Minibinder variants against bacterial methylated-DNA--protein-cysteine methyltransferase

Target, methylated-DNA--protein-cysteine methyltransferase: MYRIHQAYQELKTDKKMMDTAFDNGYESLSGFGYTYKKIVKKAPSNYLNENLILINRLTTPIGPMFICATQQGICLLEFVDRRMLETEFKQLQNLLKGTIIFGENNHILQARLEMDEYFQGKRTNFTVQLHTPGTHFQQAVWDCLRTIPYGEISTYKQQAETLNNPKAVRAVASANGFNRVAIIIPCHRVIGSNGQLTGYGGGLARKQWLINHEKNNYQS

Starting minibinder: DDEDDPNLTPEEKAKRRLLRKLRKELEELQRQHAEEEAKGGDPAKLKELADQIEETALKIMDVITSS

A model of the two together, with the target as the first chain:
């Protein structure tokens, strides 16, 4: 927060990008360069009115992930190789009226610790705060997902019934696909009524792995 | 290939092409790591592959955040 605010004031005075990055403690010119280019292309007052979305990464046994947070909570947790991730970042920035910059906050630190515990089989419930922009229907579906217990499986039909909208199975499946916070919002726990694994942003191999991981640790 | 949307700027087209290349590289590295792990895996080789996976993920982040 302080570091990006300081850099923002220096950009208003038209300083060299490299000098500004070093002066404000950024470790990578690529991370600062992206932020600087976006600020320079907008009026300075617009930057003061926008939310900041911090992006970082974390390593998991099933691949590297990007993680994003606002001051309110985690707003994205996705595998780096997810198809259409650039579109997801654009949508997130539009929905939050914010700019993605490299950084870290207490939400990201907490999520990293909880994700590490989850993969070690030591955590069954997440306590990190989330900030998940979306339609009222999407948010209702994501809230429903969070009630599916660790190690258990639900179906899209069961979700639609829980939401008192039993004919909305395809809309529920679509809202599951718009989940930007993988694992913590457990869309991997939802399958088709015939038992088939259907769509998962991180891929079906990862979906099966997560289901098996929870099942194996649930009965231990 | 057919991802060349005529409404994209040359910079946007180059970015999308670079991201596709980096994602394919990441997928191949993850495949190699899984294959090495499955056969009991040399710790030095597993570390080398994990370092390459991390480096590629950093490159993808840099490209995504540079626009």
């Amino acid at each position: 927060m302080y570091r990006i605010h300081q850099a923002y004031q220096e950009l208003k005075t038209d300083k060299k990008m490299m000098d500004t990055a070093f002066d404000n403690g950024y470790e990578s010119l690529s991370g600062f360069g992206y932020t600087y280019k976006k600020i320079v292309k907008k009026a300075p007052s617009n930057y003061l009115n926008e939310n900041l979305i911090l992006i970082n990464r974390l390593t998991t046994p099933i691949g590297p992930m990007f993680i994003c947070a606002t001051q309110q909570g985690i707003c994205l947790l996705e595998f780096v190789d997810r198809r259409m991730l650039e579109t997801e970042f654009k949508q997130l920035q539009n929905l939050l009226k914010g700019t993605i910059i490299f950084g870290e906050n207490n939400h990201i630190l907490q999520a990293r610790l909880e994700m590490d515990e989850y993969f070690q089989g030591k955590r069954t419930n997440f306590t990190v705060q989330l900030h998940t922009p979306g339609t009222h229907f999407q948010q209702a579906v994501w809230d429903c997902l969070r009630t599916i217990p660790y190690g258990e499986i639900s179906t899209y039909k069961q979700q639609a019934e829980t939401l008192n909208n039993p004919k909305a199975v395809r809309a529920v499946a679509s809202a599951n696909g718009f989940n930007r916070v993988a694992i913590i919002i457990p869309c991997h726990r939802v399958i088709g009524s015939n038992g088939q694994l259907t769509g998962y942003g991180g891929g079906l191999a990862r979906k099966q792995w997560l289901i098996n991981h929870e099942k194996n640790n649930y009965q231990s | 290939d057919d991802e060349d949307d005529p409404n994209l700027t040359p910079e946007e087209k180059a970015k999308r092409r670079l991201l596709r290349k980096l994602r394919k590289e990441l997928e191949e590295l993850q495949r190699q790591h899984a294959e090495e792990e499955a056969k009991g895996g040399d710790p030095a080789k597993l570390k080398e592959l994990a370092d390459q996976i991390e480096e590629t993920a950093l490159k993808i982040m840099d490209v995504i955040t540079s626009s």

All structures were generated by modelling and all binding effects were predicted from them, so nothing here was measured.

The first trial set L19M/D62G against the starting design, the initial parent sequence, and predicted binding was a tie. Met19, in the binder's first helix, lay against target Glu86 as leucine had, and position 62, in the second helix, had no stable contact before or after. The pose shifted and binder Leu26 left target Pro64. Neither change was kept.

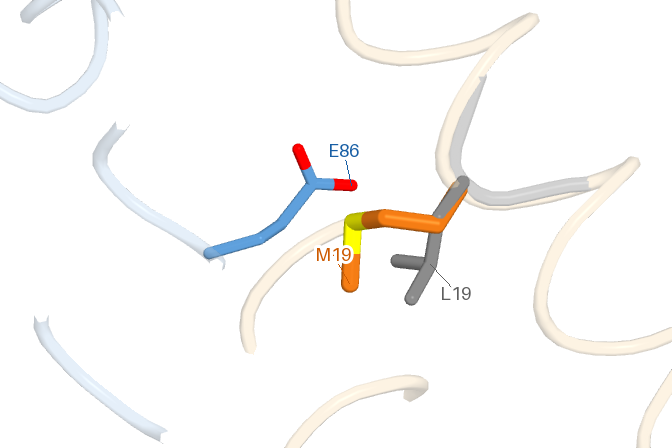
L19M beside target Glu86, with the old binder laid onto the new pose, the old side chain in gray, the new one in orange and target residues in blue. These views use one predicted model apiece and draw its polar contacts as dashes; some don't hold up in repeat predictions, and the text doesn't count them.

The Q30D form was predicted to perform worse than the parent sequence. Binder Gln30 had hydrogen-bonded to target Asp81 and Arg206, and the variant could not be placed reliably. Aspartate is shorter, lacks the amide's hydrogen-bond donor and would probably repel Asp81.

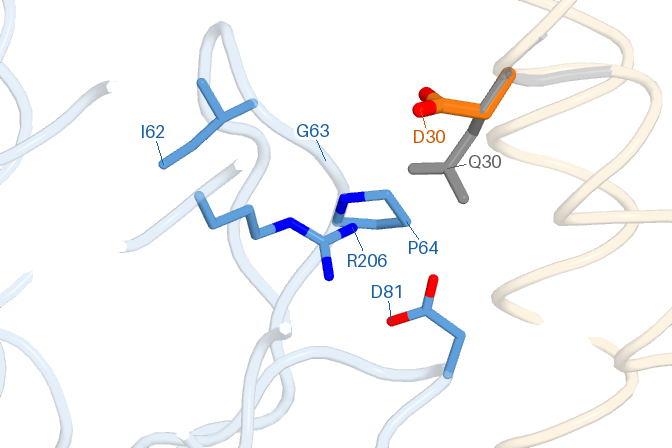
Q30D laid onto the earlier pose, near target Pro64, Asp81 and Arg206.

Predicted affinity decreased following R23E. Binder Arg23 had formed a salt bridge with target Glu86, and no dependable binding mode emerged with glutamate. Reversing the charge likely turned attraction into repulsion.

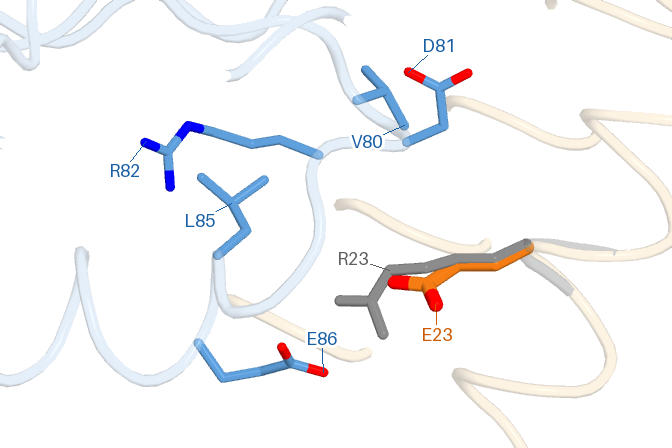
R23E laid onto the earlier pose, near target Asp81, Arg82 and Glu86.

The binder bearing S67Y was predicted to engage the target less tightly than the parent sequence, and its placement was uncertain. Ser67, at the binder's C-terminus, had no lasting contact with the target, so the contacts did not explain the loss.

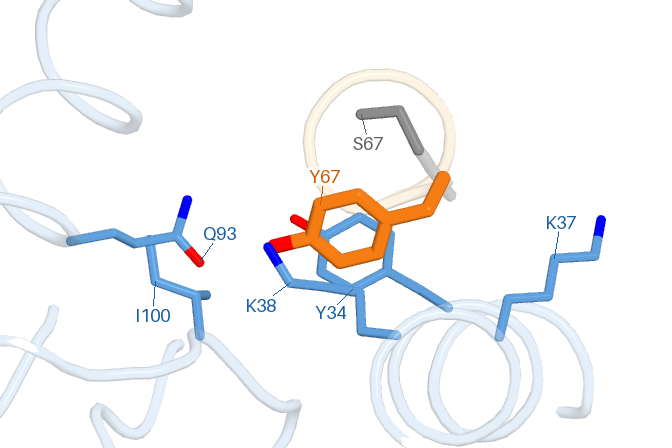
S67Y laid onto the earlier pose, near target Tyr34, Lys38 and Ile100.

The L26I change helped predicted binding and was carried forward. In the binder's first helix, Leu26 had rested against target Pro64 and Val80, whereas Ile26 kept only Val80. Binder Arg23 gained contact with target Arg83 and binder Thr65 with target Ile100, while binder Ala57 left Pro64 and Val80. The benefit may have come from these adjustments around a differently branched hydrophobic side chain.

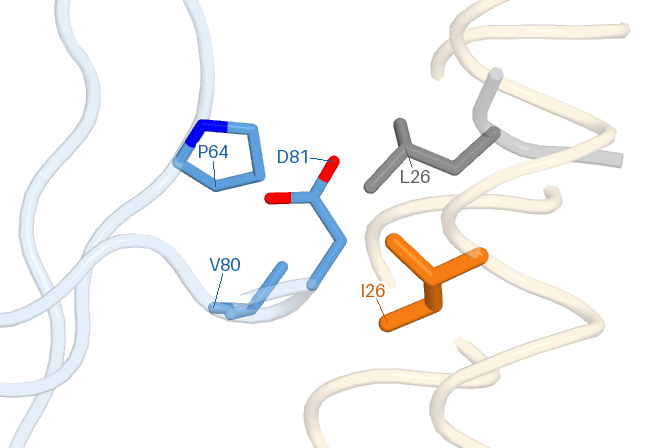
L26I with target Pro64, Val80 and Asp81.

With I26Y, the modelled complex seemed far more loosely bound than that of the new parent sequence. Binder Ile26 had sat against target Val80, and the tyrosine variant found no convincing position. The bulky, polar-tipped ring was probably too large for the space beside this target loop.

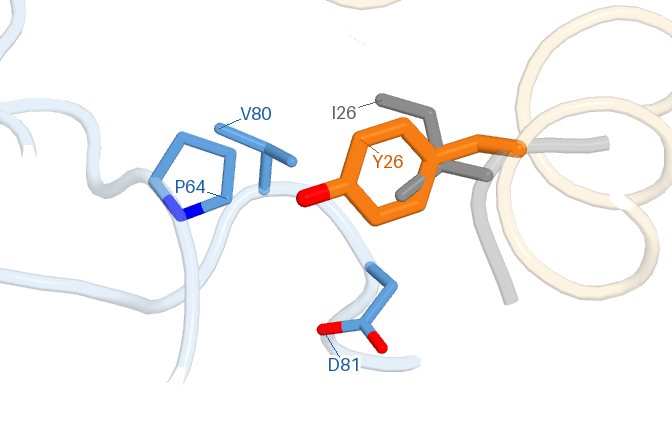
I26Y with target Pro64, Val80 and Asp81.

For I26K versus the parent sequence, the predicted advantage went to the parent. No trustworthy arrangement replaced the isoleucine's contact with target Val80. Lysine would bring a charge onto a nonpolar surface, and the variants together suggested that binder position 26 suited a medium-sized aliphatic residue.

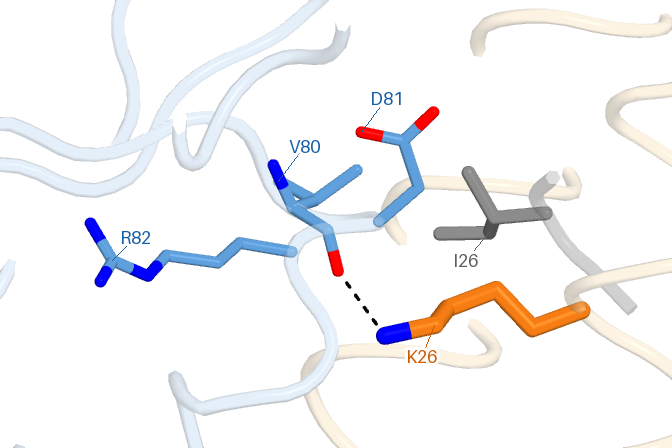
I26K with target Val80, Asp81 and Arg82.

The I64L form performed far better than the parent sequence in the predictions and replaced it. Near the end of the binder's second helix, Ile64 had touched target Phe89 and Ile100, while Leu64 reached target Phe66, Leu85, Glu86 and Phe89. Leucine branches farther from the backbone, which may have fitted this largely hydrophobic patch better. The pose also shifted: binder Asp1 and Lys15 formed salt bridges with target Arg83 and Glu86, respectively, while binder Arg23 lost its bridge to Glu86 and binder Thr65 drew back from Ile100.

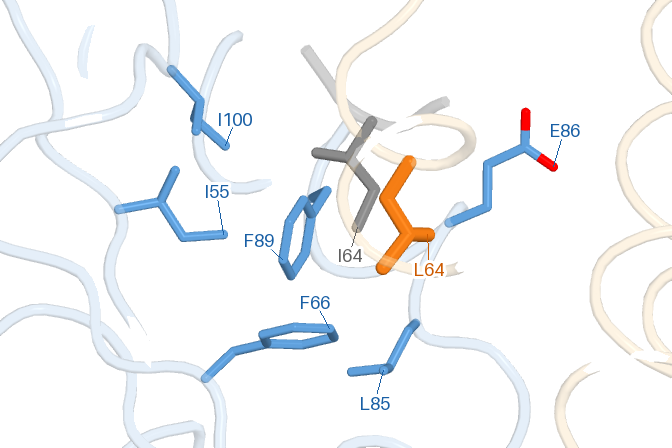
I64L with target Phe66, Leu85, Glu86, Phe89 and Ile100.

Computed affinity decreased following Q30A. Binder Ala30 still touched target Asp81 but could not make glutamine's hydrogen bonds to target Asp81 and Arg206, a likely reason for the drop. The binder also moved, regaining its Arg23 salt bridge and losing those of its Asp1 and Lys15.

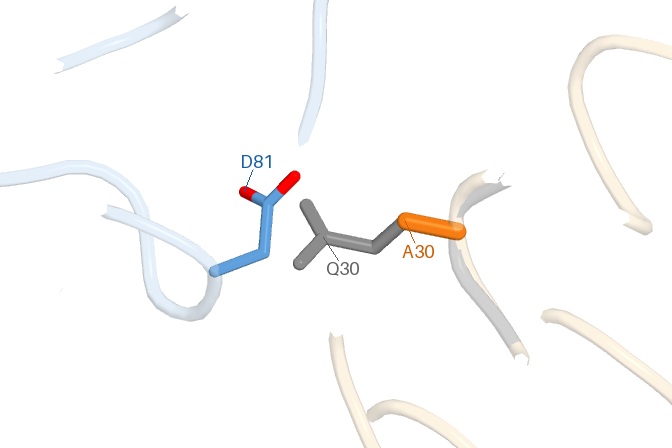
Q30A beside target Asp81, with the old binder laid onto the new pose.

The binder bearing Q30E/M61F was predicted to engage the target far less tightly than the parent sequence, with no reliable placement. Binder Gln30 had bonded to target Asp81 and Arg206, and binder Met61 had nestled among target Ile55, Phe66 and Phe102. Glutamate may have repelled Asp81, or a rigid ring may have fitted poorly where flexible methionine had been. The trial did not separate the two.

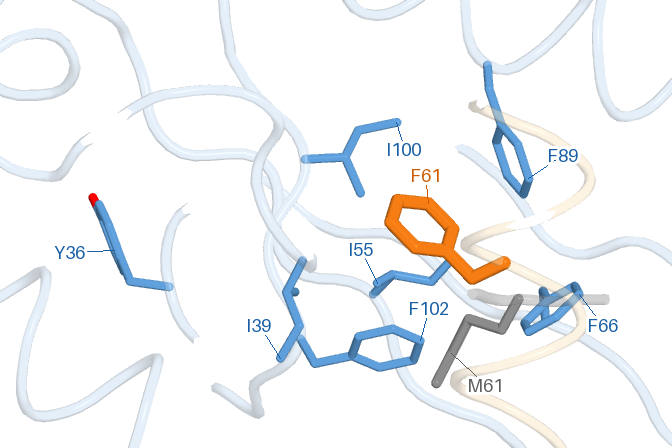
M61F with target Ile55, Phe66, Phe89 and Phe102.

The D2G/R23T changes hurt predicted binding severely. Binder Asp2 had only grazed target Met84, while binder Arg23 had lain along target Asp81 and Arg83, despite sharing the latter's charge. The variant's binding mode was unresolved. Losing the long arginine seemed the likelier cause, although neither change was tested alone.

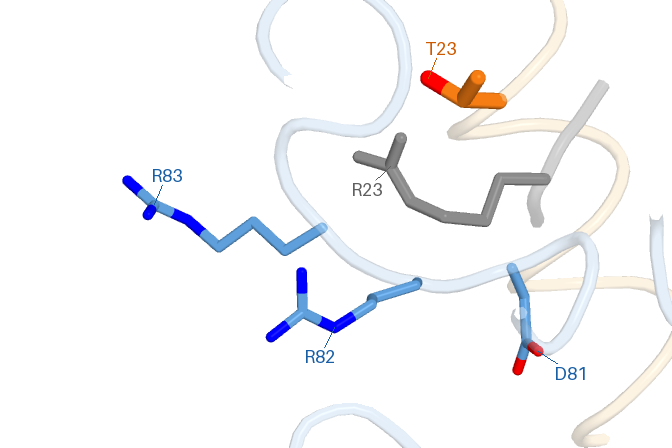
R23T with target Asp81, Arg82 and Arg83.

With T65I, the modelled complex seemed more tightly bound, and the change was kept. Binder Thr65 had merely brushed target Lys38, Ile55, Phe89 and Ile100, whereas Ile65 settled against Ile55 and Ile100. A larger, wholly nonpolar side chain probably covered these hydrophobic strand residues more fully.

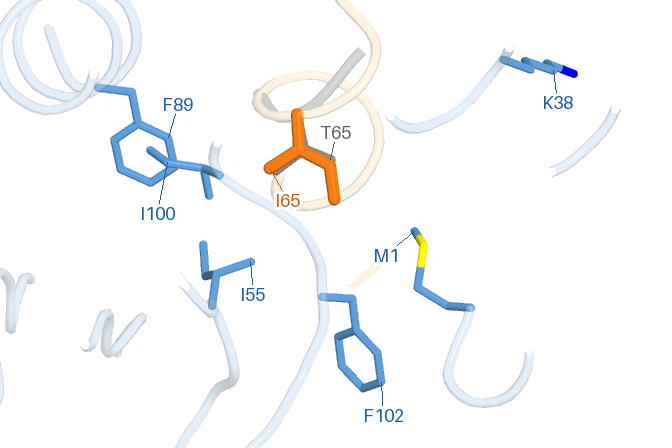
T65I with target Lys38, Ile55, Phe89 and Ile100.

For R23F versus the parent sequence, the parent held a large predicted advantage. Binder Phe23 kept arginine's contact with target Asp81 but not with target Arg83. Binder Leu19 also lost target Glu86, and binder Glu27 moved away from Asp81. As with the earlier replacements, this suggested that a long, positive side chain at position 23 suited the target's nearby acidic residues.

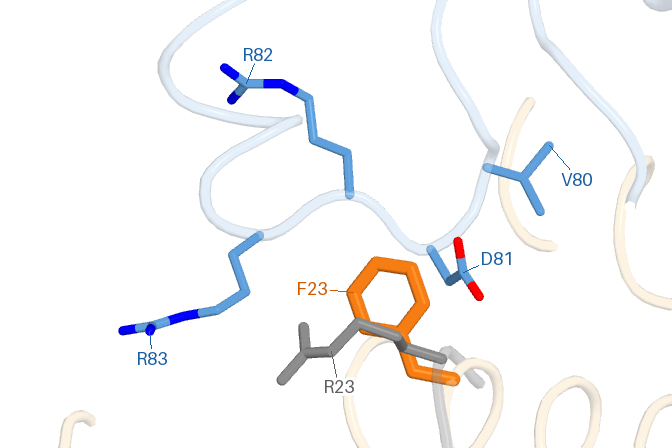
R23F with target Val80, Asp81, Arg82 and Arg83.

The R16E/A57K form was predicted to perform far worse than the parent sequence and could not be positioned with confidence. Binder Arg16 had made a salt bridge with target Glu86, and binder Ala57 had fitted against target Val80. Charge repulsion at the first site and crowding at the second were both plausible.

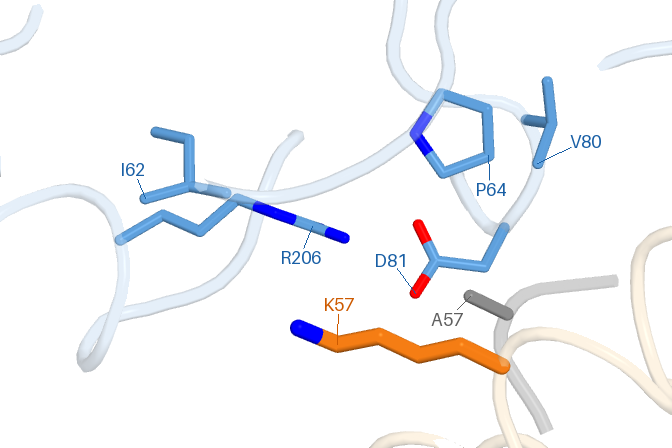
A57K with target Pro64, Val80, Asp81 and Arg206.

Predicted affinity increased following E27K/L58V, and both changes entered the parent sequence. Binder Glu27 had held a negative charge near target Asp81, and Lys27 kept the contact without that conflict. Binder Val58 touched target Arg57 as leucine had. Binder Met61 gained packing against Arg57 while binder Glu54 lost it, and binder Ala57 left target Val80. Relief of repulsion was a reasonable explanation, but the valine may also have contributed.

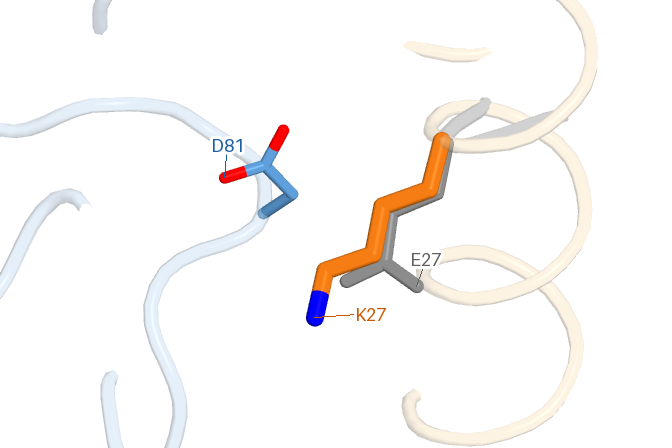
E27K beside target Asp81.

The binder bearing I53L was expected to engage the target about as tightly as the parent sequence, which was retained. Binder Ile53 had leaned on target Pro64, which Leu53 hardly reached. Binder Gln30 exchanged its hydrogen bonds to target Asp81 and Arg206 for one to the backbone of target Pro61 and a contact with target Ile62, and binder Ile26 gained Asp81. These gains and losses may have cancelled.

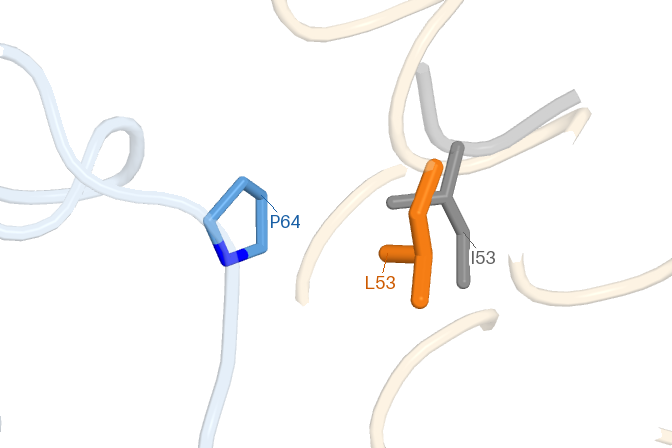
I53L beside target Pro64.

The K27L change was roughly neutral for predicted binding and was not kept. Leucine touched target Asp81 as lysine had, while contact with target Val80 passed from binder Ile26 to binder Ala57. A positive charge therefore seemed unnecessary at position 27.

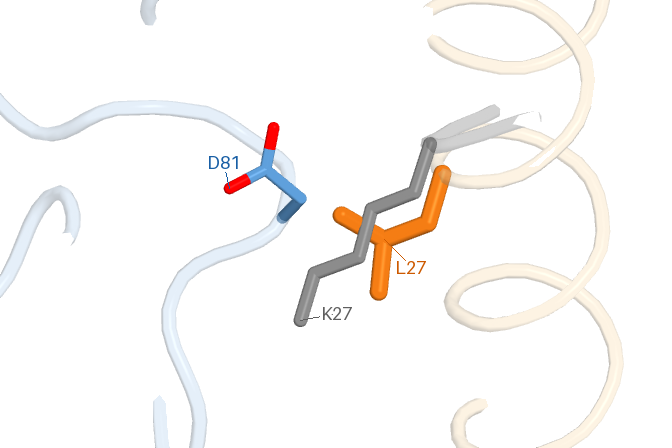
K27L beside target Asp81.

With A57Y/L64F, the modelled complex seemed far more loosely bound, and its geometry was uncertain. Binder Ala57 had met target Pro64, and binder Leu64 had lain among target Phe66, Leu85, Glu86 and Phe89. Either aromatic ring, or both, may have overfilled a close-fitting site.

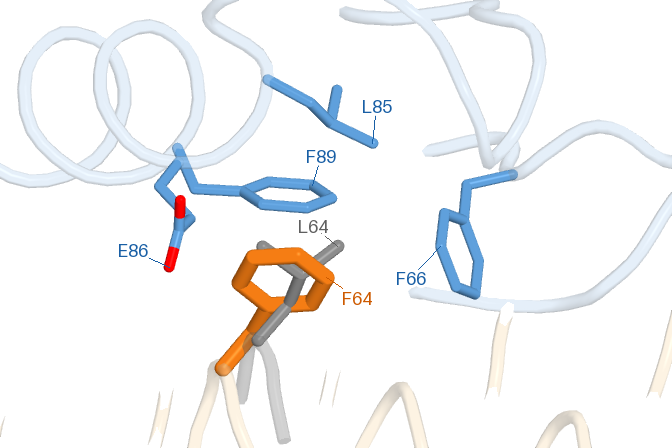
L64F with target Phe66, Leu85, Glu86 and Phe89.

The best design overall carried L26I/E27K/L58V/I64L/T65I. It was predicted to bind far better than the starting design, and its interface was modelled with confidence.

Final sequence: DDEDDPNLTPEEKAKRRLLRKLRKEIKELQRQHAEEEAKGGDPAKLKELADQIEETAVKIMDVLISS

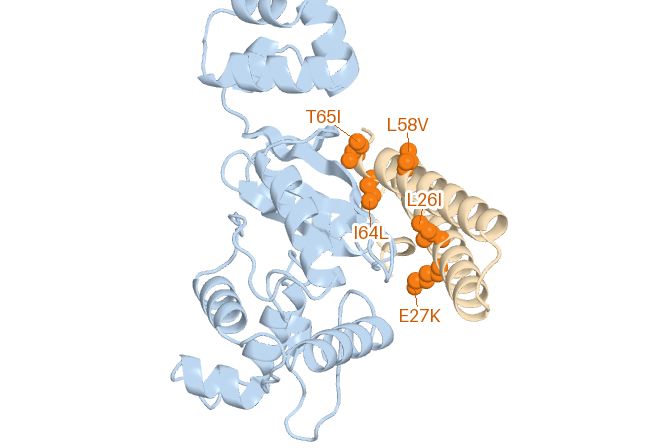
The whole final complex, with the target in pale blue, the binder in pale orange and side chains that differ from the start as orange spheres.

The predictions favored a binder with an aliphatic face on its second helix. Met61 covered target Ile55, Phe66 and Phe102, Leu64 met target Phe66, Leu85 and Phe89, and Ile65 reached target Ile55 and Ile100. Binder Ile60 added contact with Phe66, binder Ile53 and the small Ala57 rested on target Pro64, and binder Glu54 paired with target Arg57.

On the first helix, they favored isoleucine at 26 against target Val80 and a neutral, hydrogen-bonding glutamine at 30 beside target Asp81 and Arg206. Arginine was preferred at 23, and in the final model both it and binder Arg16 bridged to target Glu86. Lysine and leucine served about equally at 27. The predictions argued against acidic side chains facing target Asp81 or Glu86, aromatic residues at binder positions 23, 26 and 67, and lysine at 26. Bulkier residues at 57, 61 and 64 also looked unfavorable, though that evidence came only from paired changes.